The site on this target, a DUF4158 domain-containing protein from Bacillaceae, poses a problem of mixed chemistry. Its largely helical surface sets aromatic rings and leucines among charged and polar side chains. A binder has to cover the oily parts without burying a charge or a hydrogen-bonding group that has no partner.

The target sequence is: MPDELKLIQTKRGDTKLGFAVLFKFFQCEARFPYHKNEIPKSLIHYLAKQLFGNSDVFEQYNWTGRTISYHRTEIRNYFGFREVVNKL

The starting design, a 79-residue minibinder, is: MSSIKEKKEILKKMEEKALKEPNSLREQKEIFKEAKEILKDEEDIFVTVMANFSISSSSPEGREKIRKLYDESMKKLEE

Computed backbone of the complex, before any changes:
């Protein structure tokens, strides 16, 4: 299992999909989305299917709270730490 | 709108990079940006290969998963 899947699996069920979407968006665009409507719905549906969840749960993810702030920091650290390792 | 040939070429390029680990965030962004434009009318295919780009190529099982994923994606292009 890739290390990113391990990190995603540590999240609560109600925030897991939101975290996964945020993670994959950042991996693809090298930035976070400015608004949730920027995220392709097909990405949300694909990730929901992989996590055996309902894509409607994505609407429960709070885009203005402390949880998303922590998730952004975790994702930045994950990719920043990985970039250092890849240089070696 | 990109041709079928161009779509197949970008999928082969993505597969090649996925089989070559590790890929930096910069390398991933570059290939994803190119693939997103070429596959913009094939969003389901793009999302599938992009979301699975991190499958490890260090084991025979991981390499086979990568090859199967891209073979299936190529087949979908022809449908």

Every structure and outcome here is computed, and none is measured. Edits are always to the binder, and each design is compared with the baseline, the best design so far.

The first design combines L25Y and Q28R in the binder's second helix with S54F in a loop. The starting design has no reliable placement on the target, so the old residues have no contacts to assign. This design scores below the baseline. It too lacks a dependable pose, which leaves the effect of the three larger side chains unexplained.

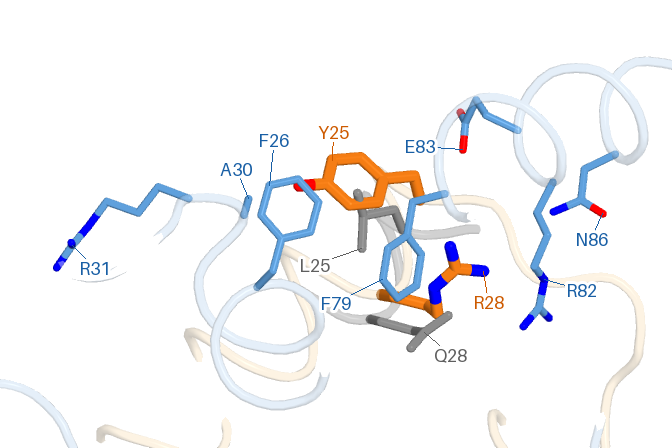
L25Y and Q28R near target F26, A30, F79, R82 and E83, with old side chains in gray, new ones in orange and target residues in blue. Throughout, dashed lines are the polar contacts of just the one model drawn; some don't hold up in repeat predictions, and the text doesn't count them.

K36Q removes a positive charge from the second helix, while F46V and M50I put branched side chains into the third. Again the old residues have no known partners. The combination lands below the baseline, and its placement is too uncertain to show why.

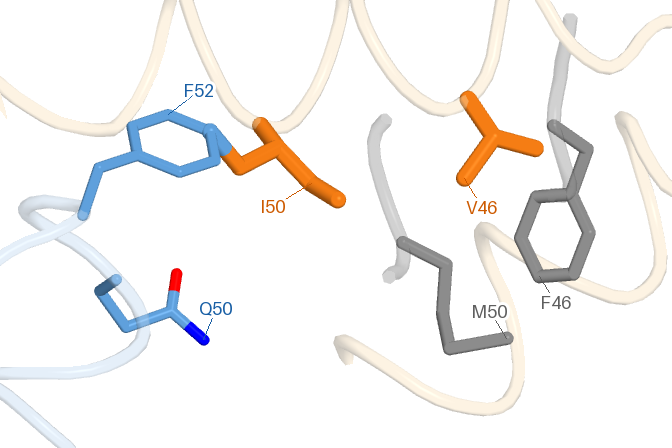
M50I and F46V near target Q50 and F52, with the old binder laid onto the new pose.

Another design joins N23Q, in the loop before the second helix, with K36V and A51M, all at positions without established contacts. It scores below the baseline. The model still cannot settle on a pose, so no edit can be singled out.

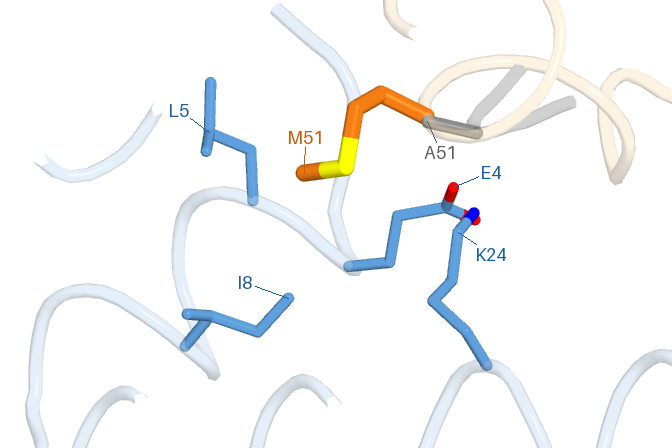
A51M near target E4, L5, I8 and K24, with the old binder laid onto the new pose.

I55S swaps an isoleucine with no assignable partner, in the loop after the third helix, for a small polar residue. The design scores above the baseline and replaces it. The binder now has a usable pose, with its second and third helices against the target, although S55 makes no consistent contact. Serine may let the loop take a more suitable shape, but its contacts do not account for the gain.

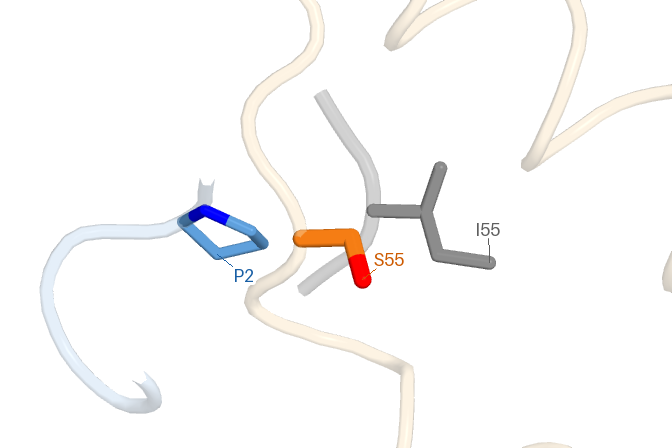
I55S near target P2.

Q28N, K29Y and A51D come together. In the baseline, binder Q28 hydrogen-bonds to target Q27 and binder K29 rests on target A30. Binder A51 lies against target Y46 and makes a backbone hydrogen bond to target K24. The result is far below the baseline, with no trustworthy pose. Burying an aspartate beside an aromatic ring is a plausible cost, though either companion edit could contribute.

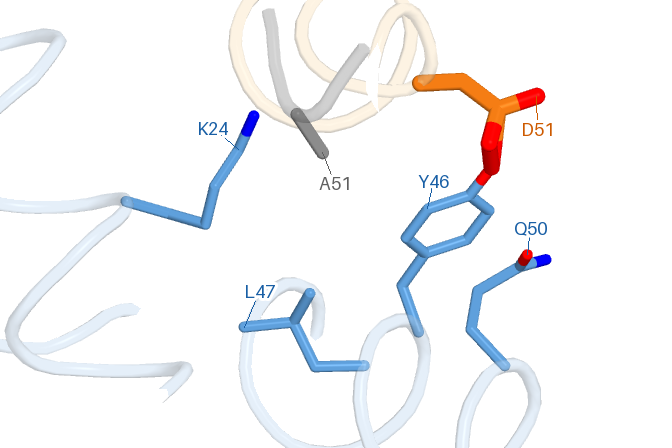
A51D near target K24, Y46, L47 and Q50.

Q28L alone replaces the amide that hydrogen-bonds to target Q27 with a hydrocarbon. It scores level with the baseline and is not kept. Leucine only grazes target Q27, and binder F46 loses its contact with target C28. The glutamine's hydrogen bond appears dispensable.

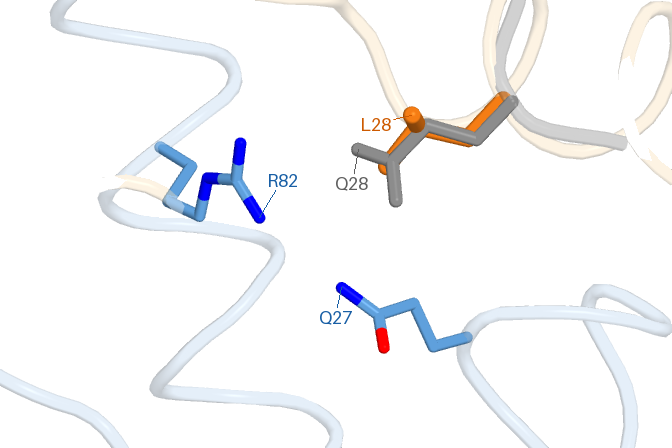
Q28L near target Q27 and R82.

P22E changes a loop proline that just brushes target N86. The design comes out about even with the baseline, so proline stays. Glutamate packs more fully on target N86, but a contact at this edge seems to add little.

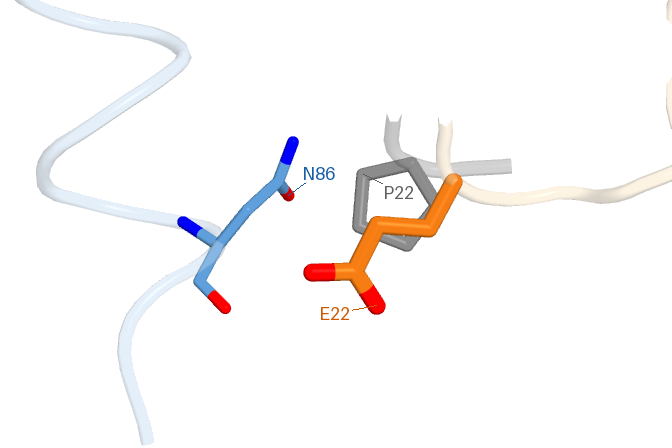
P22E near target N86.

F46L removes a third-helix ring that packs on target C28. The design scores neither above nor below the baseline, which stands. Leucine finds no lasting partner, and two other contacts go: binder F32 with target Q27, and binder E43 with target S42. The ring is apparently not an anchor.

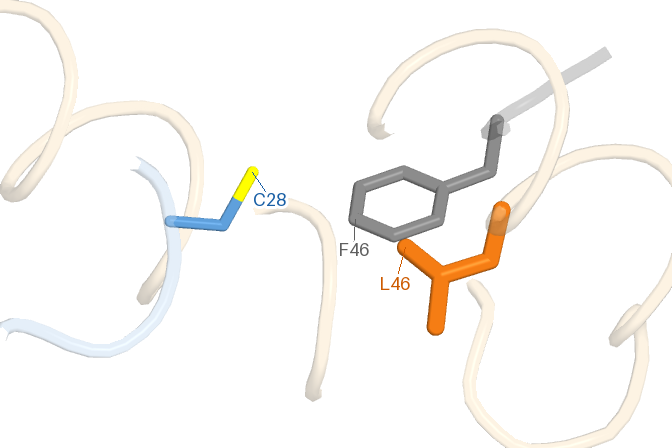
F46L near target C28.

K36N shortens and neutralizes the lysine that forms a salt bridge with target E29. This one scores below the baseline, and the pose becomes uncertain. Asparagine has neither the reach nor the charge of lysine, so the single edit suggests that the ion pair helps hold the second helix in place.

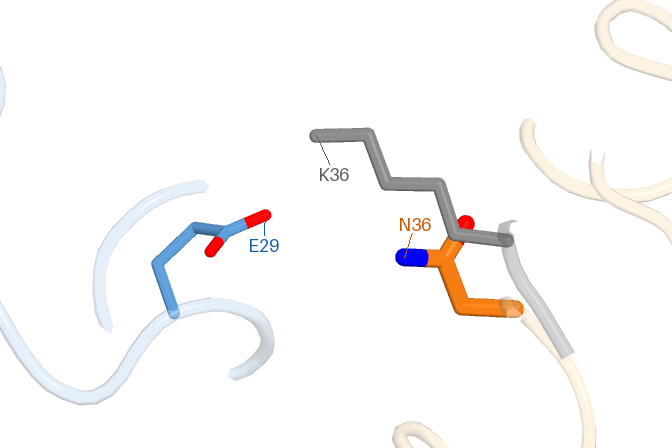
K36N near target E29.

L25M alters a leucine that packs on target F26, Q27 and F79 and hydrogen-bonds through its backbone to target E83. It ties with the baseline, more or less, and leucine remains. Methionine keeps the backbone bond and the contacts with both target rings, and trades target Q27 for packing on target A30 and E83. This patch seems to accept either nonpolar side chain.

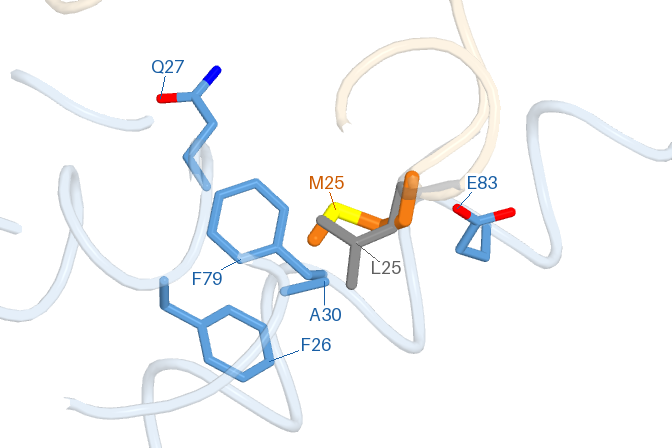
L25M near target F26, Q27, A30, F79 and E83.

L25M returns at that aromatic patch, now with E43R and S54N. Binder E43 hydrogen-bonds to and packs on target S42, and binder S54 hydrogen-bonds to target E4. Together the edits score below the baseline and leave the placement in doubt. Since methionine alone is neutral, suspicion falls on the charge reversal, the loop edit or both.

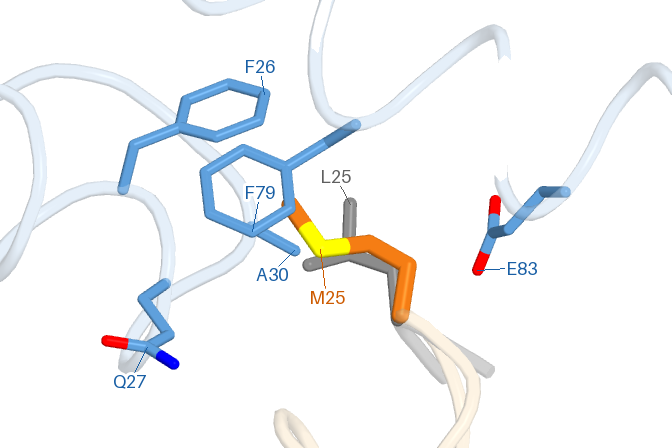
L25M, from the three-edit design, near target F26, Q27, A30, F79 and E83.

L25F, F32Y, F46R and V47M all change nonpolar contacts. Binder L25 sits on the target's F26 and F79, binder F32 on target Q27 and C28, binder F46 on target C28, and binder V47 on target S42, L43 and Y46. The design falls far below the baseline, and no credible pose survives. Added bulk and a new charge may overcrowd this face, but the four effects cannot be separated.

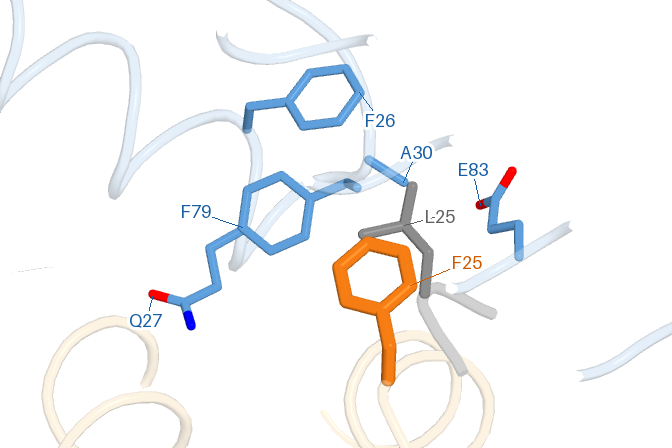
L25F near target F26, Q27, A30, F79 and E83.

Q28T puts a short, branched side chain in place of the glutamine bonded to target Q27. It scores above the baseline and is carried forward. Threonine packs on target Q27, and binder N52 gains a hydrogen bond to target Q50. Meanwhile binder F32 leaves target Q27, and binder F46 leaves target C28. Given that leucine brings no gain here, threonine's compact shape may be what lets the helices settle more favorably.

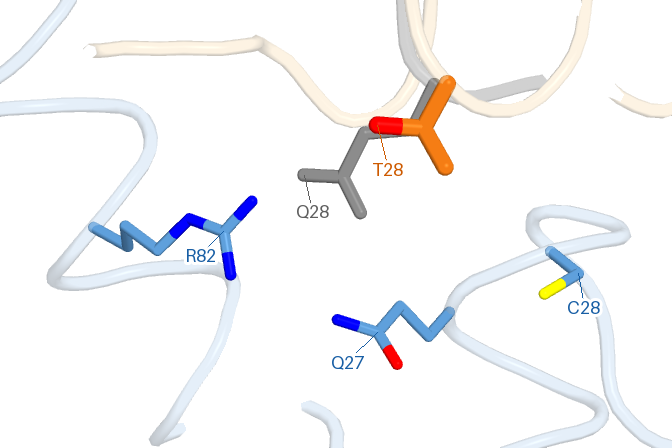
Q28T near target Q27, C28 and R82.

E43V, N52Q, F53L and S56I span the third helix and the following loop. Binder E43 hydrogen-bonds to target S42, and binder N52 to target Y46 and Q50. Binder F53 makes a backbone bond to target K24, while binder S56 has no regular partner. This set scores far below the baseline and cannot be placed with confidence. Valine cannot replace the glutamate's hydrogen bond, and glutamine may overshoot the asparagine's partners, but neither edit is tested alone.

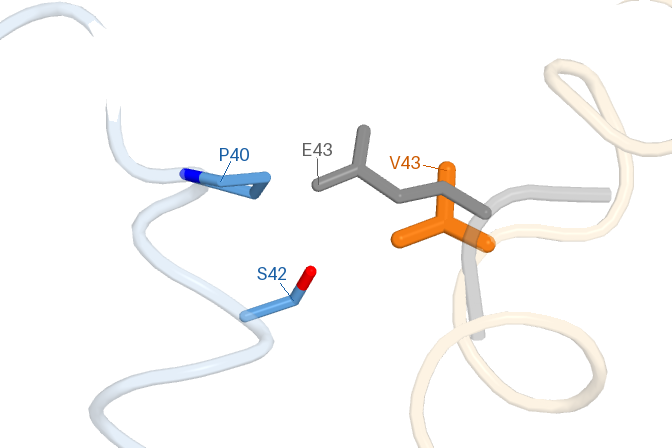
E43V near target P40 and S42, with the variant laid onto the earlier design's pose.

N23Q, K29R, A51V and S58L follow. Binder N23 has a backbone bond to target R82, and binder K29 packs on target E29 and A30. Binder A51 now touches target Y46 and L47 while bonding to target K24, and binder S58 has no stable contact. Scoring above the baseline, this design takes its place. Binder R29 adds a hydrogen bond to the backbone of target E29, and binder V51 keeps alanine's partners. Binder Q23 only skims target N86, and binder L58 stays clear.

Elsewhere, binder M50 and F53 gain backbone bonds to target K24 and Q27, respectively. Binder S55 now bonds to target E4, while binder N52 lets go of target Q50. Valine may fill the nonpolar patch better and arginine may secure its helix, but the credit belongs to the group.

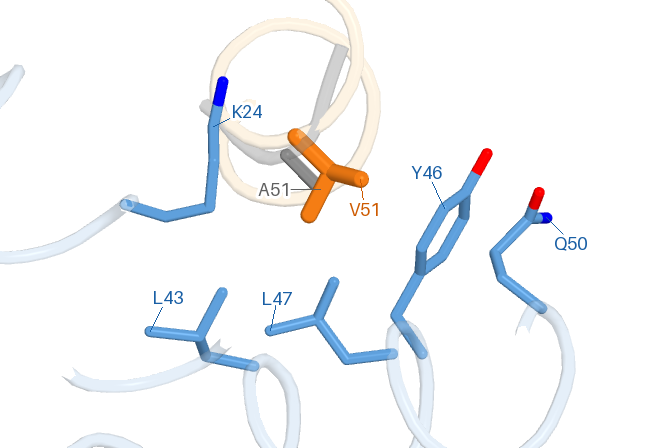
A51V near target K24, L43, Y46, L47 and Q50.

E15Y, S54P and G62E change the first helix, the loop and the fourth helix. Binder E15 and G62 have no steady partners, and binder S54 now lightly touches target P2, E4 and Q27. The design scores above the baseline and all three edits are kept. Binder P54 makes a backbone hydrogen bond to target Q27, binder E62 packs on target P2, and binder Y15 stays off the target. Proline may stiffen the loop, and replacing glycine may steady the fourth helix.

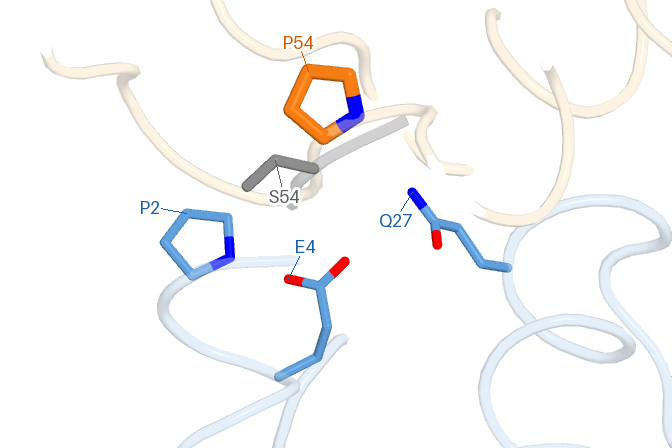
S54P near target P2, E4 and Q27.

P54T replaces the proline whose backbone bonds to target Q27. It scores far below the baseline, so proline is retained. Threonine hydrogen-bonds to target K24 and packs on target Q27, but the backbone bond is gone. Binder F53 also loses its backbone bonds to target K24 and Q27, and binder T48 comes off target Y46. Serine is workable here in earlier baselines, so the likely cause is threonine's branched side chain disturbing the loop, along with the loss of proline's restraint.

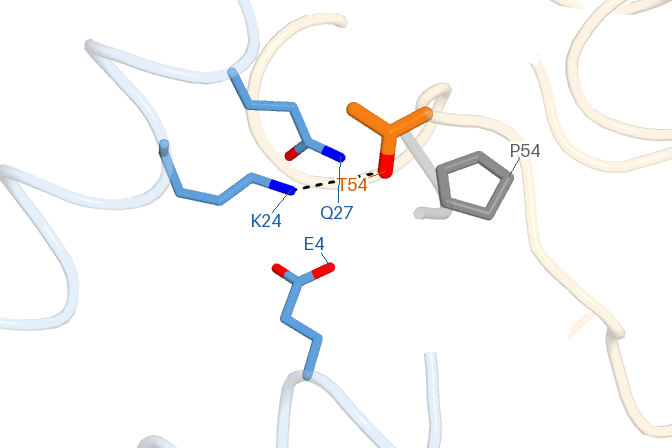
P54T near target E4, K24 and Q27.

The best design overall carries E15Y, N23Q, Q28T, K29R, A51V, S54P, I55S, S58L and G62E. It scores far above the start and has a confidently predicted interface.

Its sequence is: MSSIKEKKEILKKMYEKALKEPQSLRETREIFKEAKEILKDEEDIFVTVMVNFPSSSLSPEEREKIRKLYDESMKKLEE

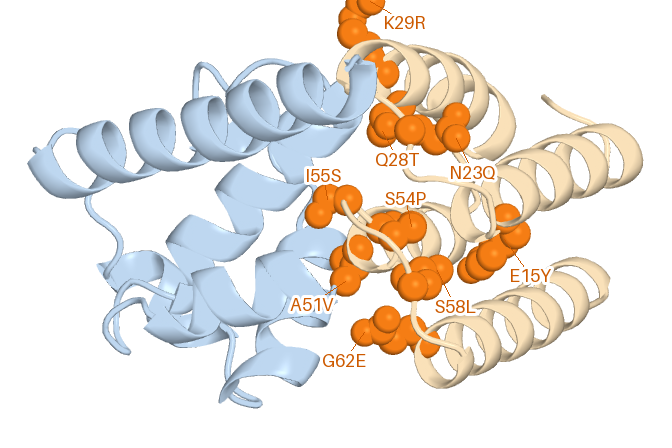
The final complex, with the target in pale blue, the binder in pale orange and side chains that differ from the start as orange spheres.

On the binder's second helix, the predictions favor leucine or methionine at 25 against target F26 and F79, a compact threonine at 28 against target Q27, and lysine at 36 to pair with target E29. Arginine at 29 also suits that part of the target, though it is tested only in a group. On the third helix, the modelled interface uses valines at 47 and 51 to cover target L43, Y46 and L47. Binder E43 and N52 flank them with hydrogen bonds to target S42 and Y46.

In the loop, the predictions favor proline at 54, with the backbone of binder residues 50, 51, 53 and 54 bonded to target K24 or Q27. They also favor serine at 55, which ultimately bonds to target E4 and Y78 and packs on target Y78 and F79. Binder positions 22 and 46 look more forgiving. The clearest things to avoid are threonine at 54, asparagine at 36 and a return to isoleucine at 55. Evidence from combined edits also cautions against an acid at 51, giving up the glutamate at 43, or enlarging several nonpolar contact residues at once.